Researcher: A proline sits in a strand of our target, a group-specific protein from Priestia, within a site of mixed hydrophobic and charged residues. Facing it is a helical minibinder of 91 residues.

Target sequence: MKKYLFLFSLAVMLFVLNSNIQAHALTFNQLPNTQKSDQWTVEIDKVKSNDPHAVKSKKGVYQTYSMAIKSIKNDASDVRIELFRDEENSTSKYGIVHSERETLNREDKEPFYFANFPLSEKAKKLEVVITWKEKGSDRNYQERFTFSQD

Starting binder sequence: DELEDKQADIFLYVMGLGYNNPEKKEEYKDLGEQLFDAKSEKEFKKIMKKFEETFGDDLSEEERKELRRLYKKALKAFRNDPEKRGEEEEQ

Predicted complex (target, then binder):
């Protein structure tokens, strides 16, 4: 039973990918796309800046997006945010961008924000990894959000 | 086109490096675009050499290793593309 459930889950994921070339939430009508945990909200949206020096999308190759991250529970310090994508024909992932922020507090007026980050149209997953500490502690916490077509 | 995908992968990685070095972000973007637009293996190698000379000391060991991995994949793709492999061609 468990091995057939695993194989079925893998096959469903492969069928979704084979159905369309990157026809999932990251490139179509499903923006904004928001995920929440107990600690964070992560929202991916269209690029909203009109900066003429910003990298523009290239149809058939890559798209650009914005991302907003906000604390909804504990004040966080030493925040590191890393974006990864899948690589075709590999279990490895590679980084797109990372950034660090000294604090990200629940009552902050401004989220952590990537105004313009690119993602290959071949990507099937975008993973957002948030590493942080809580005020008054040296303990590291980490959480991962995966965006894909489901 | 496999070559275009590999050129895009290294371009986007290099752009991402610039996101983490804002004072040099435009330079990263420009060299990344040149890597994407390179028409031959020879041109691609020349641009990559320039990137390493200009920014190599700014990169972490992990970033250099990943860049080298992507570079090797793009080189392999150039060699498998009969229209764009290193043209020792016409004068």
């Amino acid at each position: 039973m468990k091995k057939y459930l695993f194989l079925f889950s893998l096959a469903v994921m492969l069928f979704v990918l084979n159905s369309n070339i990157q026809a999932h939430a990251l490139t179509f009508n499903q923006l904004p796309n928001t995920q929440k945990s107990d600690q964070w909200t992560v929202e991916i949206d269209k690029v909203k800046s009109n900066d003429p020096h910003a990298v523009k999308s290239k149809k058939g190759v890559y798209q650009t997006y914005s991302m907003a991250i906000k604390s909804i529970k504990n004040d966080a310090s030493d925040v590191r945010i890393e974006l990864f994508r899948d690589e075709e024909n590999s279990t490895s992932k590679y980084g797109i961008v990372h950034s660090e922020r000294e604090t990200l507090n629940r009552e902050d007026k401004e989220p952590f924000y990537f105004a313009n980050f690119p993602l290959s149209e071949k990507a099937k997953k975008l993973e957002v990894v948030i590493t942080w500490k809580e005020k008054g502690s040296d303990r590291n916490y980490q959480e991962r959000f995966t965006f894909s077509q489901d | 086109d496999e070559l275009e995908d590999k050129q895009a992968d290294i371009f986007l990685y290099v752009m991402g490096l610039g996101y983490n070095n804002p004072e040099k972000k435009e330079e990263y973007k420009d060299l990344g675009e040149q890597l994407f637009d390179a028409k031959s293996e020879k041109e691609f190698k020349k641009i990559m050499k320039k990137f390493e000379e200009t920014f190599g000391d700014d990169l972490s060991e992990e970033e250099r290793k990943e860049l080298r991995r992507l570079y090797k994949k793009a080189l392999k793709a150039f060699r498998n593309d009969p229209e764009k492999r290193g043209e020792e061609e016409e004068q």

Modeller: Every structure and binding effect here is predicted; none is measured.

Researcher: The binder's M15, in helix 1, rests against target V55 and P118. Is M15Y deleterious to binding?

Modeller: No, it is predicted to be advantageous, and this candidate becomes the parent, the design that replacements build on and are compared with. Tyrosine keeps both contacts and adds a hydrogen bond to target N116, which probably helps. Binder Y13 also meets target G95.

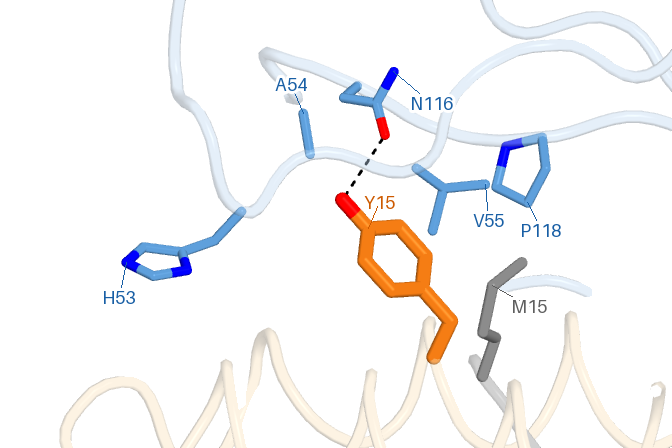
M15Y near target V55, N116 and P118, with the old side chain gray, the new one orange and target residues blue. Here and below, any dashes link polar atoms that lie close in one sampled model; the discussion ignores those that don't recur across predictions.

Researcher: Binder K29, in helix 2, touches target H53 and V55. Which way does K29L shift affinity?

Modeller: Downward, by prediction, so the parent stays. Leucine keeps V55 but loses H53, perhaps for lack of reach, and binder Y13 slips off target G95.

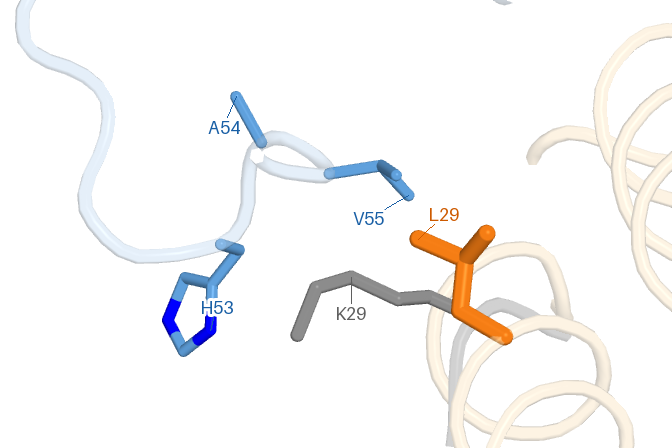
K29L beside target H53, A54 and V55.

Researcher: Binder F11 contacts target V55 and Y62, while Y15 engages target V55, N116 and P118. Will binding be less tight after F11I with Y15N?

Modeller: Yes, it is predicted to be far less tight, and the parent stays. The binder cannot be placed reliably, so its contacts are unknown. Removing two aromatic rings plausibly strips away much of the packing, but neither replacement can be singled out.

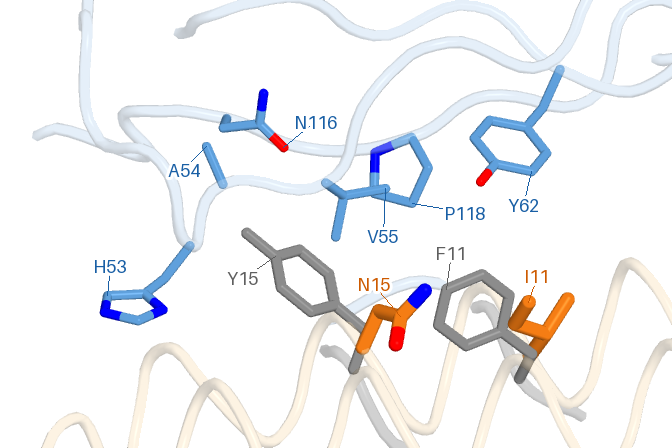
F11I and Y15N near target V55, Y62, N116 and P118.

Researcher: Binder E4, early in helix 1, forms a salt bridge with target K58 and touches V61. How does E4F compare with the parent?

Modeller: It is expected to bind more weakly and is dropped. The ring still meets V61, but apparently cannot make up for the lost charge pair.

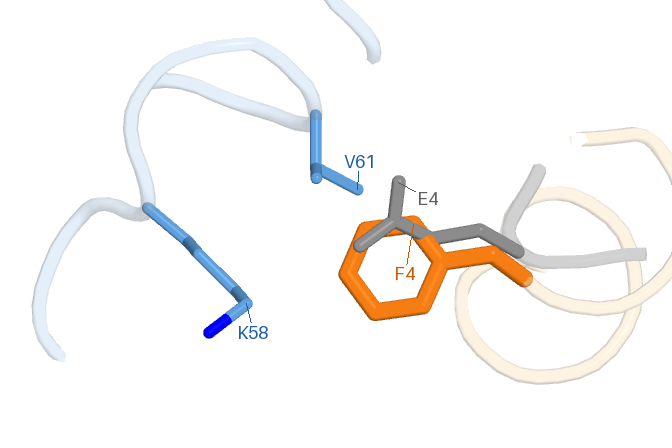
E4F beside target K58 and V61.

Researcher: Binder E62, in helix 4, lies near the like charge of target E82. Is E62K deleterious?

Modeller: No, it is computed to be about neutral, and the parent keeps E62. Lysine forms a salt bridge with E82, so the contacts do not explain the absence of a gain.

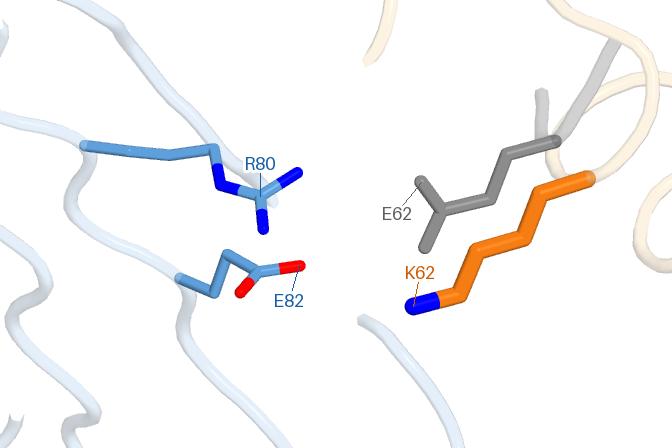
E62K near target R80 and E82.

Researcher: In helix 2, binder K25 has no lasting partner, and E26 touches and hydrogen-bonds to target H53. Which way does affinity move with K25R and E26K?

Modeller: Upward in the prediction, making this the new parent. R25 forms a salt bridge with target D51, while K26 stays against H53 without the hydrogen bond. Positive charge may suit this loop's aspartate, though this candidate does not separate the two replacements.

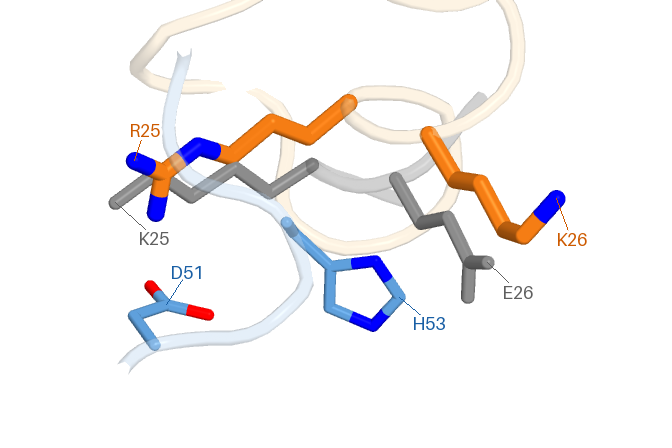
K25R and E26K beside target D51 and H53.

Researcher: Binder R69 and K73, in helix 4, both form salt bridges with target E87. Will R69P with K73Q loosen binding?

Modeller: Yes, looser binding is expected, so neither is kept. P69 has no stable contact and Q73 only grazes E87. The lost charge pairs could be responsible, and proline may also distort the helix.

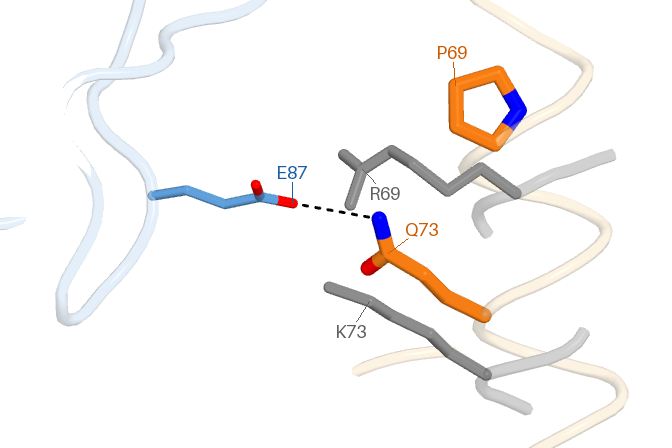
R69P and K73Q near target E87.

Researcher: Binder F36, in helix 2, lies against target K58 and V61. How does the F36L candidate bind?

Modeller: More weakly than the parent, as modelled, so F36 stays. Leucine loses V61 and hardly reaches K58, suggesting that this loop needs the broader ring. New polar contacts from binder K6, E62 and E66 to target Y94, R80 and G95, respectively, do not rescue it.

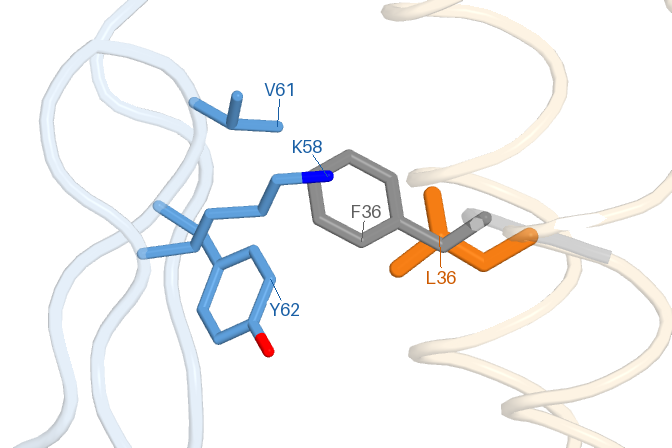
F36L near target K58, V61 and Y62.

Researcher: Binder D9, in helix 1, makes a salt bridge with target R85. Does D9G harm binding?

Modeller: Yes, it is predicted to be deleterious and is set aside. Glycine merely brushes target Y94, although binder Y15 gains contact with target N116. The likely costs are the missing salt bridge and glycine's weak tendency to form a helix.

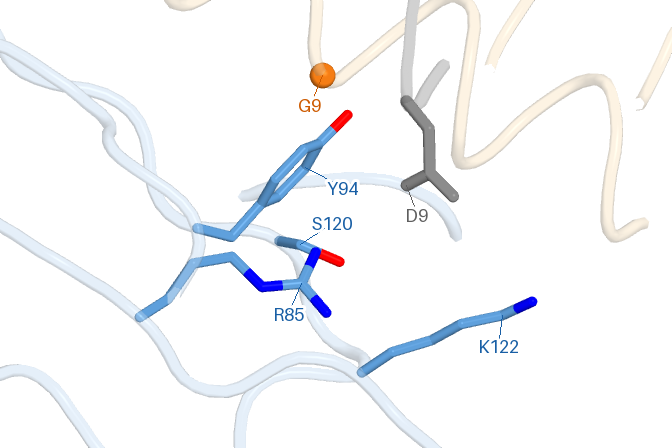
D9G near target R85, Y94, S120 and K122.

Researcher: Binder Y15 covers target V55 and P118 and hydrogen-bonds to N116. In which direction does Y15L move affinity?

Modeller: Sharply downward, by prediction, and the parent stands. Leucine holds only V55, and the bridge from binder R25 to target D51 also disappears. It seems unable to span loop and strand as tyrosine does.

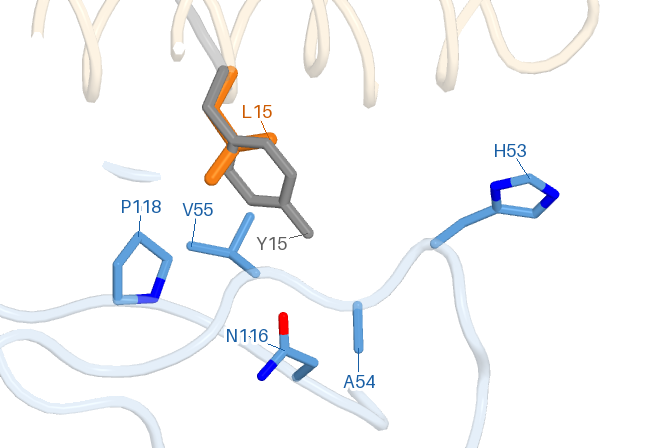
Y15L near target V55, N116 and P118.

Researcher: Binder E4 pairs with target K58 and touches V61, while binder R25 pairs with target D51. Will the target be held less tightly after E4D with R25K?

Modeller: Yes, less tightly in the model, so both are discarded. D4 only skims V61, and K25 finds no regular partner. Both salt bridges vanish although the charges are conserved, which suggests that reach and shape matter. Each replacement's share is unknown.

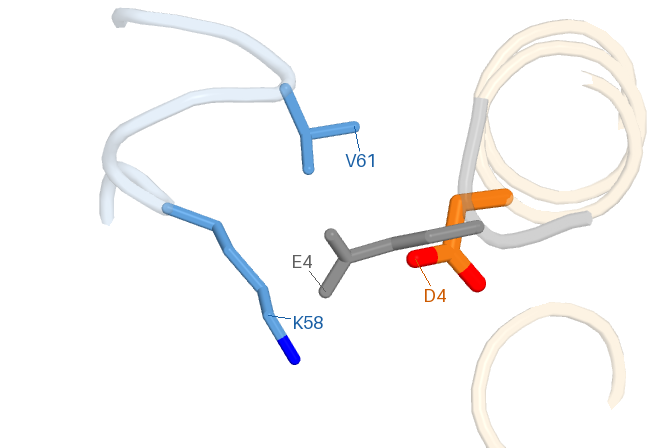
E4D beside target K58 and V61.

Researcher: In helix 1, binder Y13 lightly touches target G95. Binder Y19 lies on target V97 and F114 and hydrogen-bonds to the N116 backbone. How does Y13F with Y19K compare?

Modeller: Its predicted binding is weaker, and the parent stays. F13 still grazes G95, and binder Y15 gains a hydrogen bond to the target's V55 backbone. K19 keeps its backbone bond but loses both hydrophobic contacts, a possible cause that this pair cannot isolate.

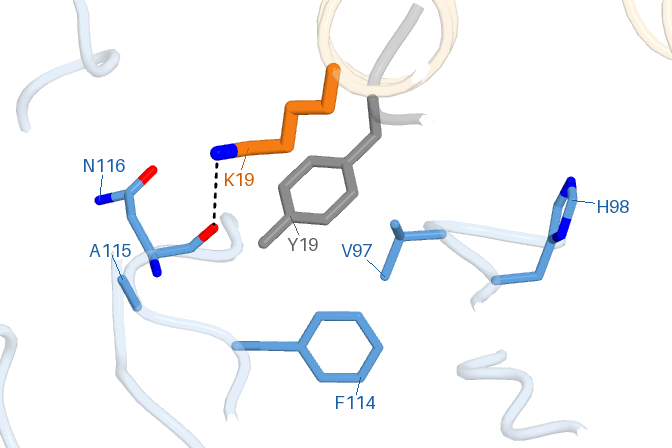
Y19K near target V97, F114 and N116.

Researcher: With binder Y19 starting from those same contacts, is Y19K alone deleterious?

Modeller: Yes, the prediction is unfavorable even without Y13F, so Y19 stays. Lysine keeps target V97 and the N116 backbone bond, and binder Y15 again bonds to target V55. Contact with target F114 is lost in both candidates, pointing to the value of aromatic packing.

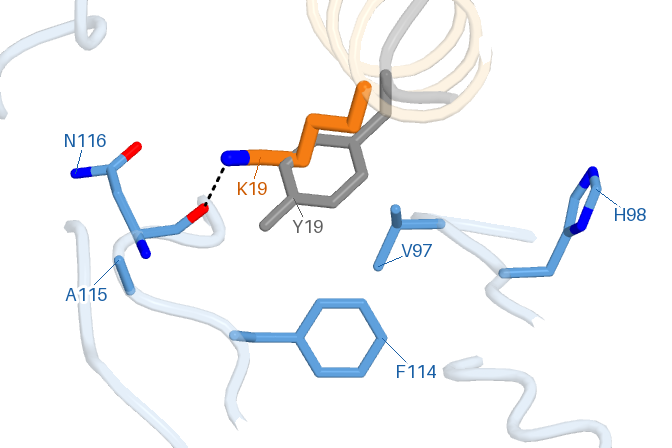
Y19K beside target V97, H98, F114 and N116.

Researcher: Binder Y15 meets target V55, P118 and N116. Which way does Y15I shift affinity?

Modeller: Computed affinity drops, and tyrosine stays. Isoleucine retains V55 and P118, perhaps explaining a smaller penalty than leucine's, but loses the N116 hydrogen bond. Binder R25 also parts from target D51, while binder Y13 and K29 gain hydrogen bonds to target Y94 and H53, respectively.

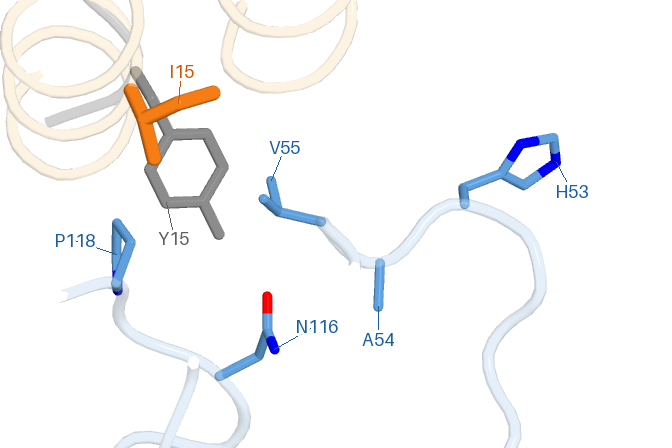
Y15I near target V55, N116 and P118.

Researcher: Binder N20, in helix 1, touches target H98 and hydrogen-bonds to its backbone and side chain. Will N20V make binding less tight?

Modeller: Yes, that is the prediction, so N20 remains. Valine still touches H98 but its side chain cannot hydrogen-bond, which probably explains the decline. The bridge from binder E4 to target K58 goes too.

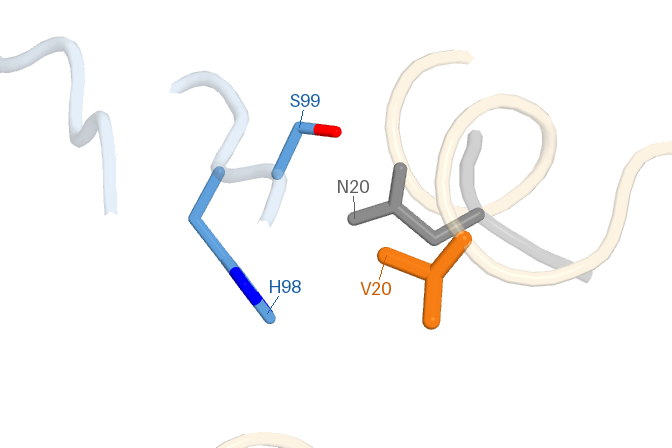
N20V beside target H98 and S99.

Researcher: Binder L12, in helix 1, sits against target Y62 and P118. How does L12I bind compared with the parent?

Modeller: Far more tightly, by prediction, and it is carried forward. Isoleucine keeps P118 and trades Y62 for target I96 and S120. In helix 4, binder E66 and R69 gain hydrogen bonds to the backbones of target G95 and K93, respectively, and R69 meets target Y94. Branching nearer the backbone may fit these strands better and let helix 4 settle against them.

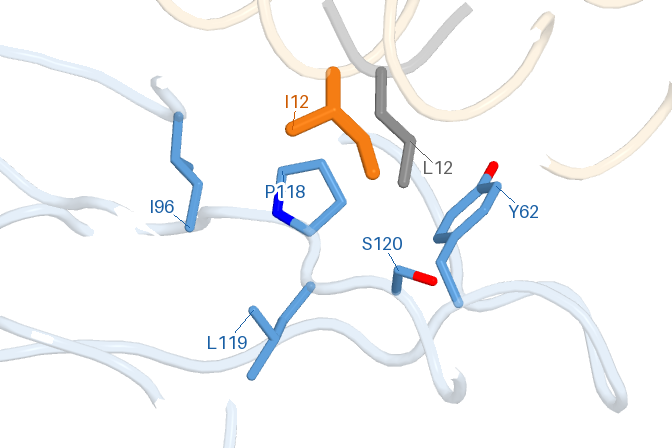
L12I among target Y62, I96, P118 and S120.

Researcher: Which design is best overall?

Modeller: The one carrying L12I, M15Y, K25R and E26K. It is predicted to bind far better than the starting design, with a confidently modelled interface.

Final binder sequence: DELEDKQADIFIYVYGLGYNNPEKRKEYKDLGEQLFDAKSEKEFKKIMKKFEETFGDDLSEEERKELRRLYKKALKAFRNDPEKRGEEEEQ

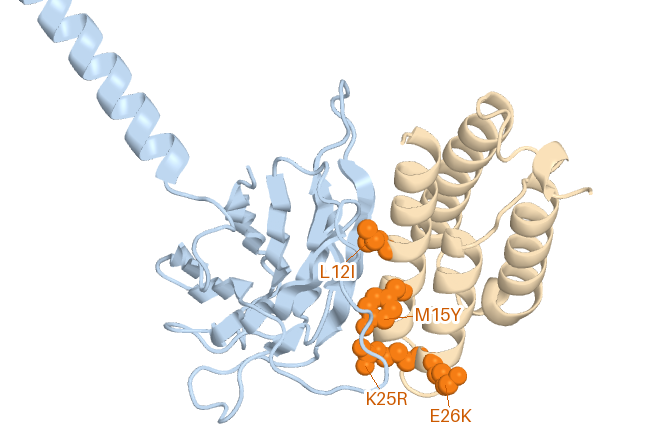
The whole final complex, with the target pale blue, the binder pale orange and side chains that differ from the start as orange spheres.

Researcher: What does this target want from a binder?

Modeller: The predictions favor a closely fitted helix 1, with isoleucine at 12 against target I96 and P118, tyrosine at 15 spanning target V55, P118 and N116, and tyrosine at 19 over target V97 and F114. Asparagine at 20 supplies hydrogen bonds to target H98. In helix 2, they favor a long lysine at 29 beside target H53 and a ring at 36 against target K58 and V61.

Around that core they favor complementary charges, with binder E4 and D9 facing target K58 and R85. Binder R25 facing target D51, and R69 and K73 facing target E87, are supported only by paired replacements, as are binder F11 and K26. The predictions argue against swapping interface rings for non-aromatic side chains, making polar partners hydrophobic, shortening salt-bridging residues, and putting glycine or proline at helical contact positions.